# Ranking antibody Fv variants against N-acetylglutamate synthase

The target is a bacterial N-acetylglutamate synthase: MVHYDGKQFVAKENSENGEVSSATVFQYKQEGRILTGTYSGGEILTGTLIGLVDDQGHLRFRYNHVNVDYEIRGGECYSIPEQLADGRIRLHEKWKWNDDSRSEGTSIVEEILR

The starting Fv, numbered sequentially along each chain: VH: QVQLQESGPGLVKPSETLSLTCTVSGFSDGTNKIHWVRQAPGKGLEWLGVIDDDGIAEYNTPFTSRLTISVDTSKNQFSLKLSSVTAADTAVYYCARDIRGALEHWGQGTLVTVSS VL: EIVLTQSPDFQSVTPKEKVTITCRASQSLDPFFHWYQQKPDQSPKLLIKHISESVSGIPSRFSGSGSGTDFTLTINSLEAEDAATYYCQQSLDYPWTFGQGTKLEIK

Co-folded model of the target and the binder:
Amino acid sequence: MVHYDGKQFVAKENSENGEVSSATVFQYKQEGRILTGTYSGGEILTGTLIGLVDDQGHLRFRYNHVNVDYEIRGGECYSIPEQLADGRIRLHEKWKWNDDSRSEGTSIVEEILR
Amino acid sequence: QVQLQESGPGLVKPSETLSLTCTVSGFSDGTNKIHWVRQAPGKGLEWLGVIDDDGIAEYNTPFTSRLTISVDTSKNQFSLKLSSVTAADTAVYYCARDIRGALEHWGQGTLVTVSS
Amino acid sequence: EIVLTQSPDFQSVTPKEKVTITCRASQSLDPFFHWYQQKPDQSPKLLIKHISESVSGIPSRFSGSGSGTDFTLTINSLEAEDAATYYCQQSLDYPWTFGQGTKLEIK
Repeated sequence: MVHYDGKQFVAKENSENGEVSSATVFQYKQEGRILTGTYSGGEILTGTLIGLVDDQGHLRFRYNHVNVDYEIRGGECYSIPEQLADGRIRLHEKWKWNDDSRSEGTSIVEEILR
Repeated sequence: QVQLQESGPGLVKPSETLSLTCTVSGFSDGTNKIHWVRQAPGKGLEWLGVIDDDGIAEYNTPFTSRLTISVDTSKNQFSLKLSSVTAADTAVYYCARDIRGALEHWGQGTLVTVSS
Repeated sequence: EIVLTQSPDFQSVTPKEKVTITCRASQSLDPFFHWYQQKPDQSPKLLIKHISESVSGIPSRFSGSGSGTDFTLTINSLEAEDAATYYCQQSLDYPWTFGQGTKLEIK
């Protein structure tokens, strides 16, 4: 089972309508089935997320952040893990803004080993 | 346990509107993303469209002018209306519930025949 | 539109044999790819989700593999009840699409 506590992730790909970039770093914590995290970098000044981890390691969470224009943006996301040959986790993500646009996108984030 | 059931008339005349309802029952966390898929006799599966609990729908391109998918969240009912039907619209119509891209729960299907 | 091409269209096989069915996509899908089984006069049934993830209630003889544009459904030690049509499906992008189907008959 995939476990996320103490792991860091960096974005590798994102849809053009997203604000997360390769400069954005995610810090994940997990207690039981509860996922929390923070993220910042690139266009994002500060962000938080909260959600759930299922028994196959899938993530389902809501996120909110302040961007460089001082706008508050948020949405929902689910992530499907892929374990890489070197042991790192790659997350395949589908997200949706919760603002009036309701626009959707995809992203890939990968674990950073420390 | 989530259950889906399609209902509607089994016979529709050409040029009229086909109207179906998918009722979702069982334990649900209040989040439903319902797809409509049809299958003409002896043919493969054809995706028609999807709607979520917010009422946001997407349609397969050939159907954008004829197809309306809607939701009544107070009744957990999802509706499909296909206007101006022809014999080519004869098919078994399914509704299915999407969980992170997988169609995990399917209704039993309902055959709709378009005939004069 | 993402095109899924299954192979073969039809296969007649002997019980207890290993069977593979392939699906090729017109673009990379990882992991938004799934397999379904449809027996005559029944609704489709999910067999494998997200390329290789097991589904509750599905016999362990069914497994999925692949990545990118090439995916495989494997049935180890075929049973007579596995006579059905098998479909692949992508959920990466709308419109969602299915493969054309593979009909499996048991000798």

All structures and binding effects here come from computational predictions of the complex, not from measurements.

## Round 1: VL Ser91Lys and Tyr94Arg

Problem: What do two basic replacements in CDR-L3 do?

Solution: The predicted effect is negative. In the starting design, our first baseline, the VL Ser91 backbone hydrogen-bonds to target Lys94, and VL Tyr94 grazes target Glu104. The variant cannot be placed reliably. Repulsion from target Lys94 is plausible, but neither replacement can be blamed individually.

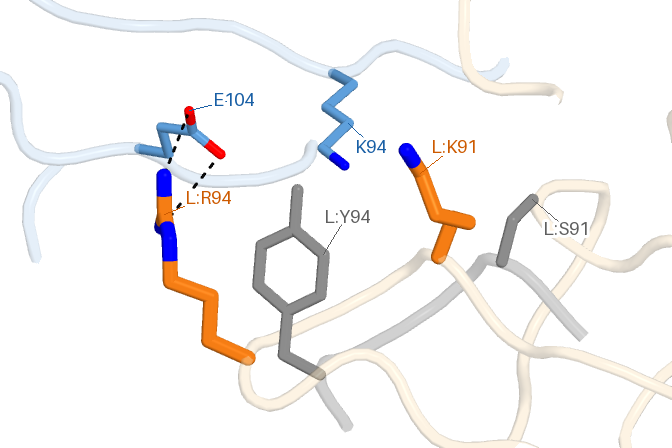
VL Ser91Lys and Tyr94Arg near target Lys94 and Glu104, with old side chains gray, new ones orange and target residues blue. In every panel, a dashed line is a polar contact in that particular model; the text counts only contacts that most of the models share.

## Round 2: VH Asp98Glu

Problem: Does a longer acid suit CDR-H3?

Solution: Yes, the predicted effect is positive, and VH Glu98 joins the baseline. The aspartate has no consistent partner, while glutamate brushes target Tyr78. Elsewhere, VL Lys49 and the VL Ser54 backbone gain hydrogen bonds to target Gln56, so the benefit may be indirect.

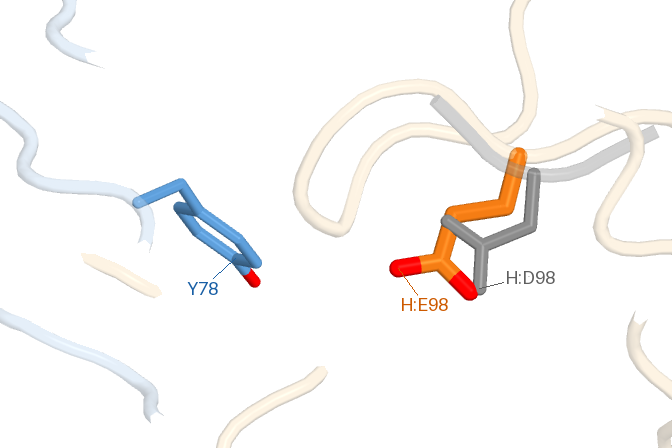
VH Asp98Glu beside target Tyr78.

## Round 3: VH Thr31Lys

Problem: How does lysine fare in CDR-H1?

Solution: Its predicted effect is strongly negative. VH Thr31 has no lasting contact with the target, yet the long, charged replacement leaves the binding mode uncertain. The contacts do not explain why.

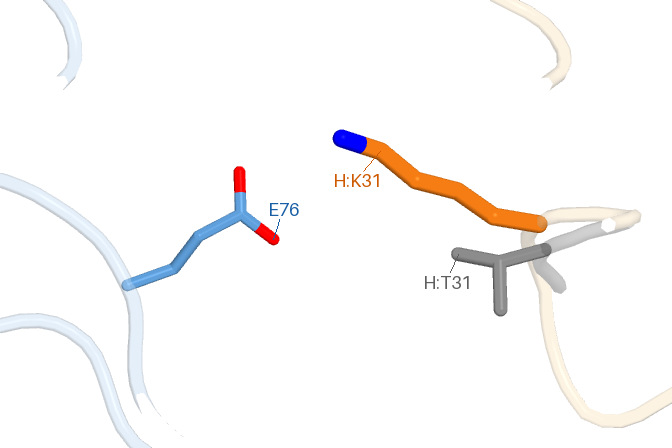
VH Thr31Lys, laid onto the earlier design's pose, near target Glu76.

## Round 4: VH Thr31Lys and VL Asp30Ser

Problem: What if that lysine comes with a serine in CDR-L1?

Solution: Again the predicted effect is strongly negative. VL Asp30 only skims target His92 in the baseline, and the variant has no dependable placement. Since VH Thr31Lys alone also fares badly, this says little about the serine.

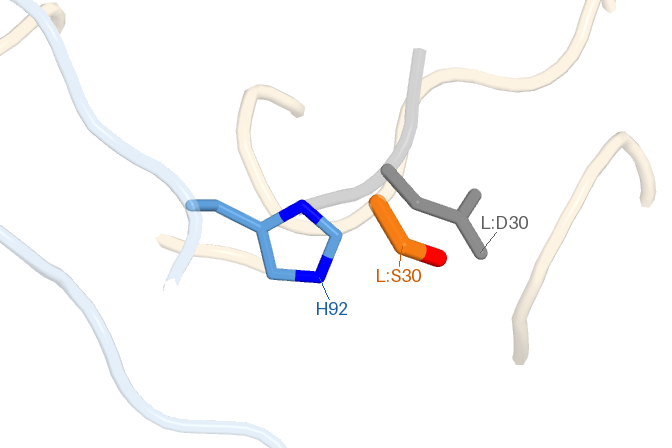
VL Asp30Ser beside target His92.

## Round 5: VL Asp30Ser and Pro31Val

Problem: What happens when the serine is paired with a neighbouring valine?

Solution: The pair has a positive predicted effect, and both enter the baseline. VL Ser30 turns the aspartate's glancing contact with target His92 into a hydrogen bond. VL Val31 rests against target Ile80 and His92, as proline does. The new bond may help, though the replacements' shares cannot be separated.

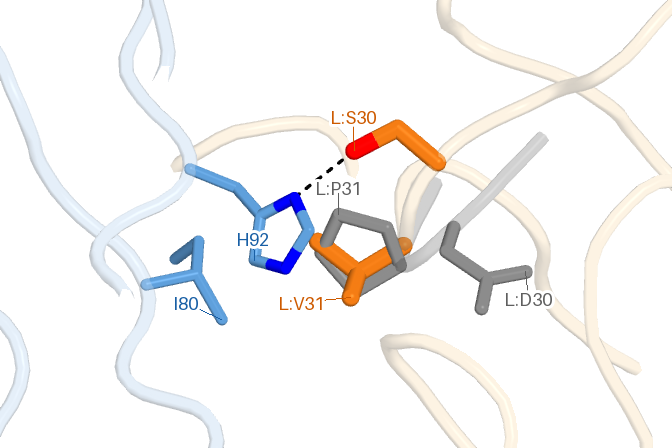
VL Asp30Ser and Pro31Val with target Ile80 and His92.

## Round 6: VL Leu92Glu

Problem: Does an acid in place of this CDR-L3 leucine matter?

Solution: The predicted effect is neutral, so the baseline stays. The backbone hydrogen bond to target Lys94 fades to a light touch, and VL Ser30 loses its bond to target His92. VH Asp52 nears the like-charged target Glu104, but a salt bridge from VH Asp54 to target Lys96 may compensate.

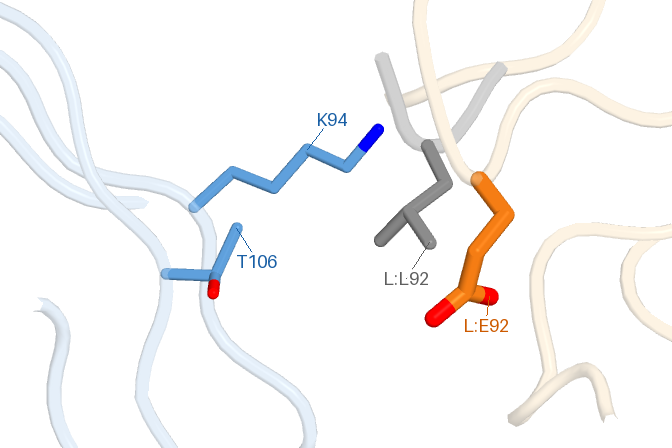
VL Leu92Glu near target Lys94 and Thr106.

## Round 7: VL Glu53Thr

Problem: How does a shorter, uncharged residue do in CDR-L2?

Solution: Here the predicted effect is strongly negative. VL Glu53 lies against target His58 and hydrogen-bonds to it, whereas threonine merely grazes target Gln56. The bond from VL Lys49 to that glutamine also disappears. Threonine probably lacks the necessary reach.

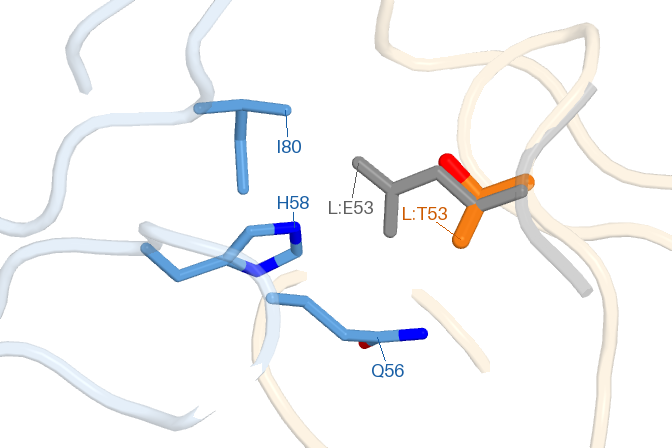
VL Glu53Thr with target Gln56, His58 and Ile80.

## Round 8: VL His50Gln

Problem: What comes of exchanging this CDR-L2 ring for an amide?

Solution: The exchange has a negative predicted effect. Both residues sit against target Ile80, but VH Arg100 stops leaning on target His58, and VL Lys49 loses its bond to target Gln56. The ring may help position the surrounding interface.

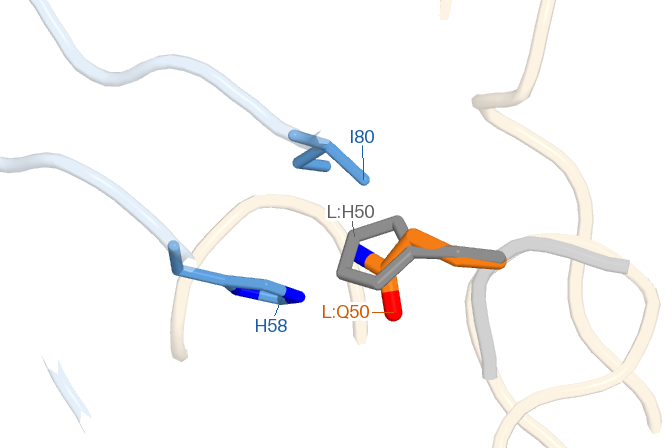
VL His50Gln near target His58 and Ile80.

## Round 9: VL Phe32Gln

Problem: Does CDR-L1 favor an aromatic or a polar side chain here?

Solution: Glutamine's predicted effect is strongly negative. VL Phe32 nestles against target Tyr78, His92 and Lys94, and without it no convincing arrangement emerges. A broad, flat ring likely covers these strand residues better than a flexible amide.

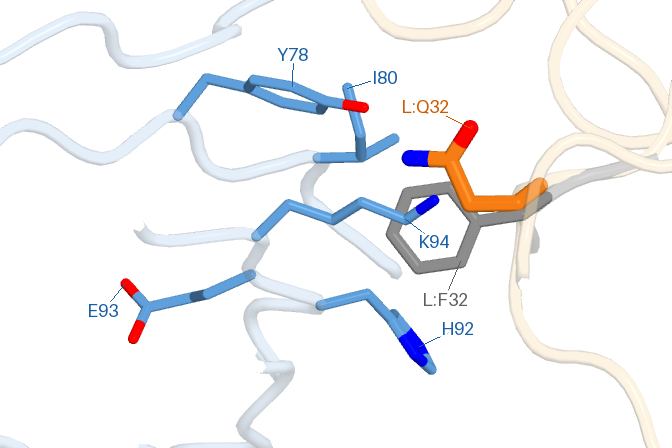
VL Phe32Gln, laid onto the earlier design's pose, with target Tyr78, Ile80, His92, Glu93 and Lys94.

## Round 10: VL Lys49His

Problem: What does histidine do at this framework position?

Solution: The predicted effect is negative. VL Lys49 hydrogen-bonds to target Gln56, while histidine only brushes target Gln56 and His58. Lysine's long, flexible chain seems better able to deliver a donor.

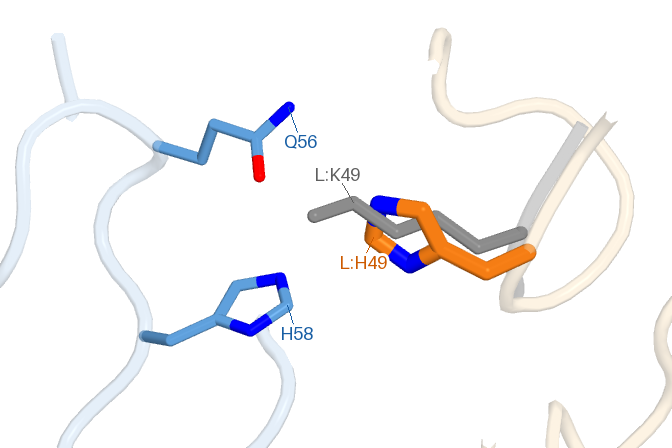
VL Lys49His beside target Gln56 and His58.

## Round 11: VL Glu53Ser

Problem: How does a small, unbranched hydroxyl side chain fare in CDR-L2?

Solution: As with threonine, the predicted effect is strongly negative. Serine gives up glutamate's hydrogen bond and packing with target His58 and finds no regular partner. VL Lys49 again loses its bond to target Gln56, suggesting that glutamate also steadies this lysine.

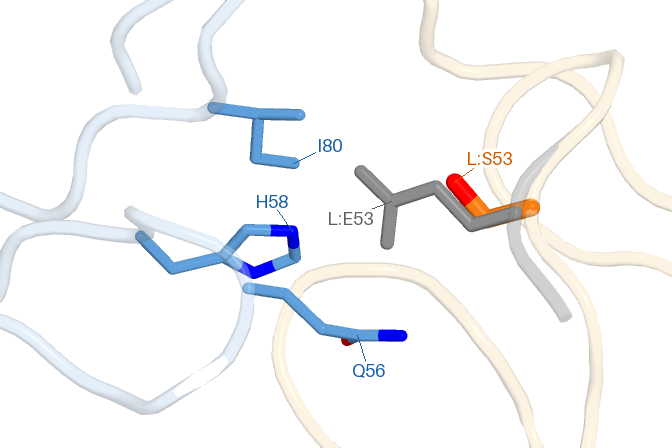
VL Glu53Ser with target Gln56, His58 and Ile80.

## Round 12: VL Leu92Val

Problem: Does a smaller hydrophobic residue suit CDR-L3?

Solution: No, the predicted effect is negative. The backbone bond to target Lys94 goes, as does the bond between VL Ser30 and target His92. The VH changes of round 6 recur, and VH Ile56 meets target Arg102. Such similar contacts leave it unclear why valine fares worse than glutamate.

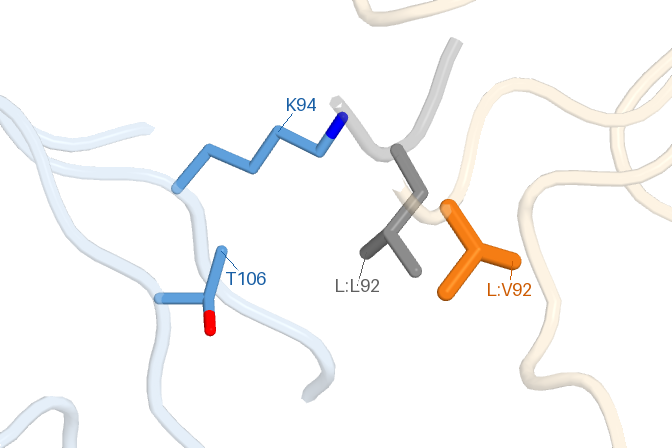
VL Leu92Val near target Lys94 and Thr106.

## Round 13: VH Arg100Met

Problem: What follows when methionine replaces this CDR-H3 arginine?

Solution: The predicted effect is positive, making this the new baseline. Arginine forms a salt bridge with target Asp54, hydrogen-bonds to target His58 and lies against target Tyr78, but sits near the like-charged target Arg60. Methionine forgoes the polar bonds and settles against target His58, Arg60, Tyr78 and Ile80, while VH Ile56 gains contact with target Arg102. Broader packing and less repulsion probably outweigh the losses.

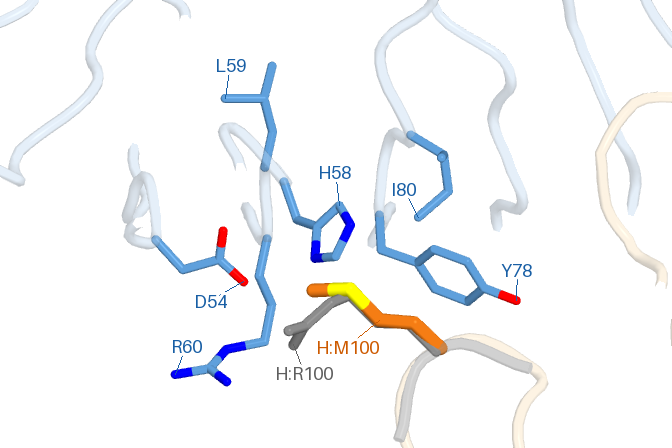
VH Arg100Met among target Asp54, His58, Arg60, Tyr78 and Ile80.

## Round 14: VL Ser54Ile

Problem: Does added hydrophobic bulk in CDR-L2 make a difference?

Solution: The predicted effect is negligible, and the baseline keeps serine. VL Ser54 only skims target Gln56 at this stage, and isoleucine makes no persistent contact, so little seems to be at stake.

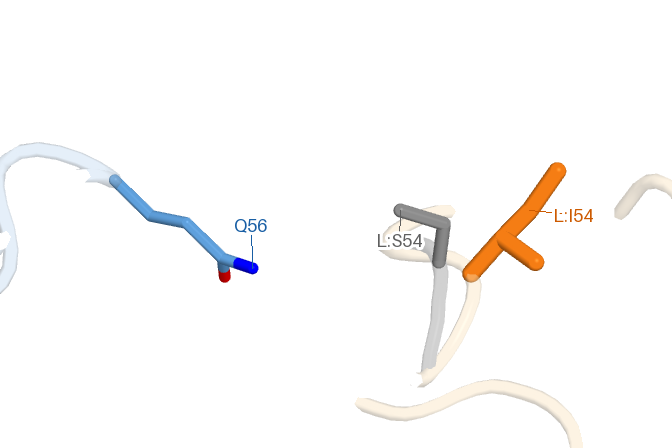
VL Ser54Ile near target Gln56.

## Round 15: VL Glu53Met

Problem: What about a long, nonpolar replacement for the CDR-L2 glutamate?

Solution: Its predicted effect is negative. Methionine lies against target Gln56 and His58 but lacks glutamate's hydrogen bond to that histidine. The penalty is milder than for threonine or serine on the earlier baseline, suggesting that both reach and hydrogen bonding count.

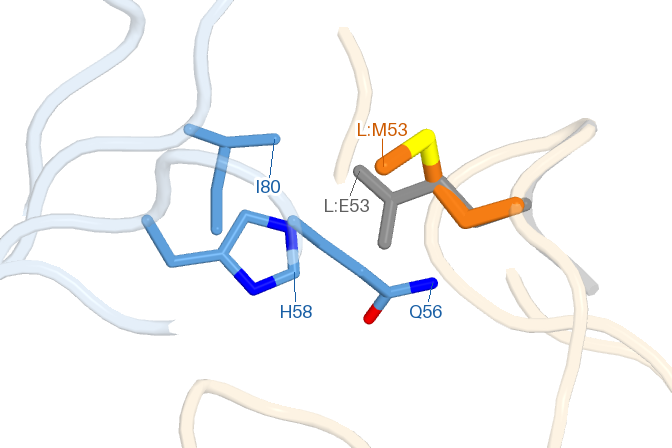
VL Glu53Met with target Gln56, His58 and Ile80.

## Round 16: VL Tyr94His

Problem: How does a smaller ring do in CDR-L3?

Solution: With a neutral predicted effect, it leaves the baseline unchanged. Tyrosine's faint contact with target Glu104 vanishes, and VH Glu58 comes near that same acid. Neither shift appears to matter much.

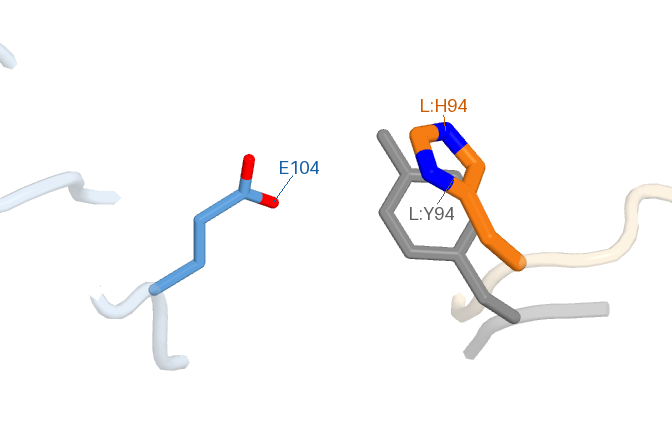
VL Tyr94His beside target Glu104.

## The design with VH Asp98Glu and Arg100Met, VL Asp30Ser and Pro31Val

The best-ranked design is: VH: QVQLQESGPGLVKPSETLSLTCTVSGFSDGTNKIHWVRQAPGKGLEWLGVIDDDGIAEYNTPFTSRLTISVDTSKNQFSLKLSSVTAADTAVYYCAREIMGALEHWGQGTLVTVSS VL: EIVLTQSPDFQSVTPKEKVTITCRASQSLSVFFHWYQQKPDQSPKLLIKHISESVSGIPSRFSGSGSGTDFTLTINSLEAEDAATYYCQQSLDYPWTFGQGTKLEIK

Relative to the start, the combined predicted effect is strongly positive, and the interface is modelled with confidence.

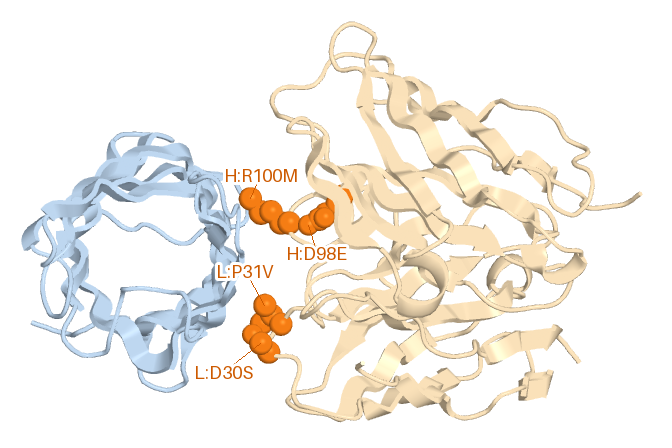
The final complex, with the target pale blue, the binder pale orange and side chains that differ from the start as orange spheres.

## What this target wants

The predictions favor uncharged packing across the target's strands: methionine at VH 100 over target His58, Arg60, Tyr78 and Ile80, an aromatic VL Phe32 against target Tyr78, His92 and Lys94, and the VL His50 ring on target Ile80. They also favor the VL Ser30 and Val31 pair beside target His92, and glutamate over aspartate at VH 98.

Around this patch, long polar side chains are preferred, with VL Glu53 bonding to target His58 and VL Lys49 to target Gln56. The backbones of VL Ser91 and Leu92 hold target Lys94. VH Lys33, Asp52 and Asp54 form modelled salt bridges with target Glu104, Lys96 and Arg102, respectively, though no round replaces them.

The predictions argue most against short side chains at VL 53, glutamine at VL 32 and lysine at VH 31. Smaller penalties come with VL His49, Gln50, Met53, Val92 and the basic pair at VL 91 and 94.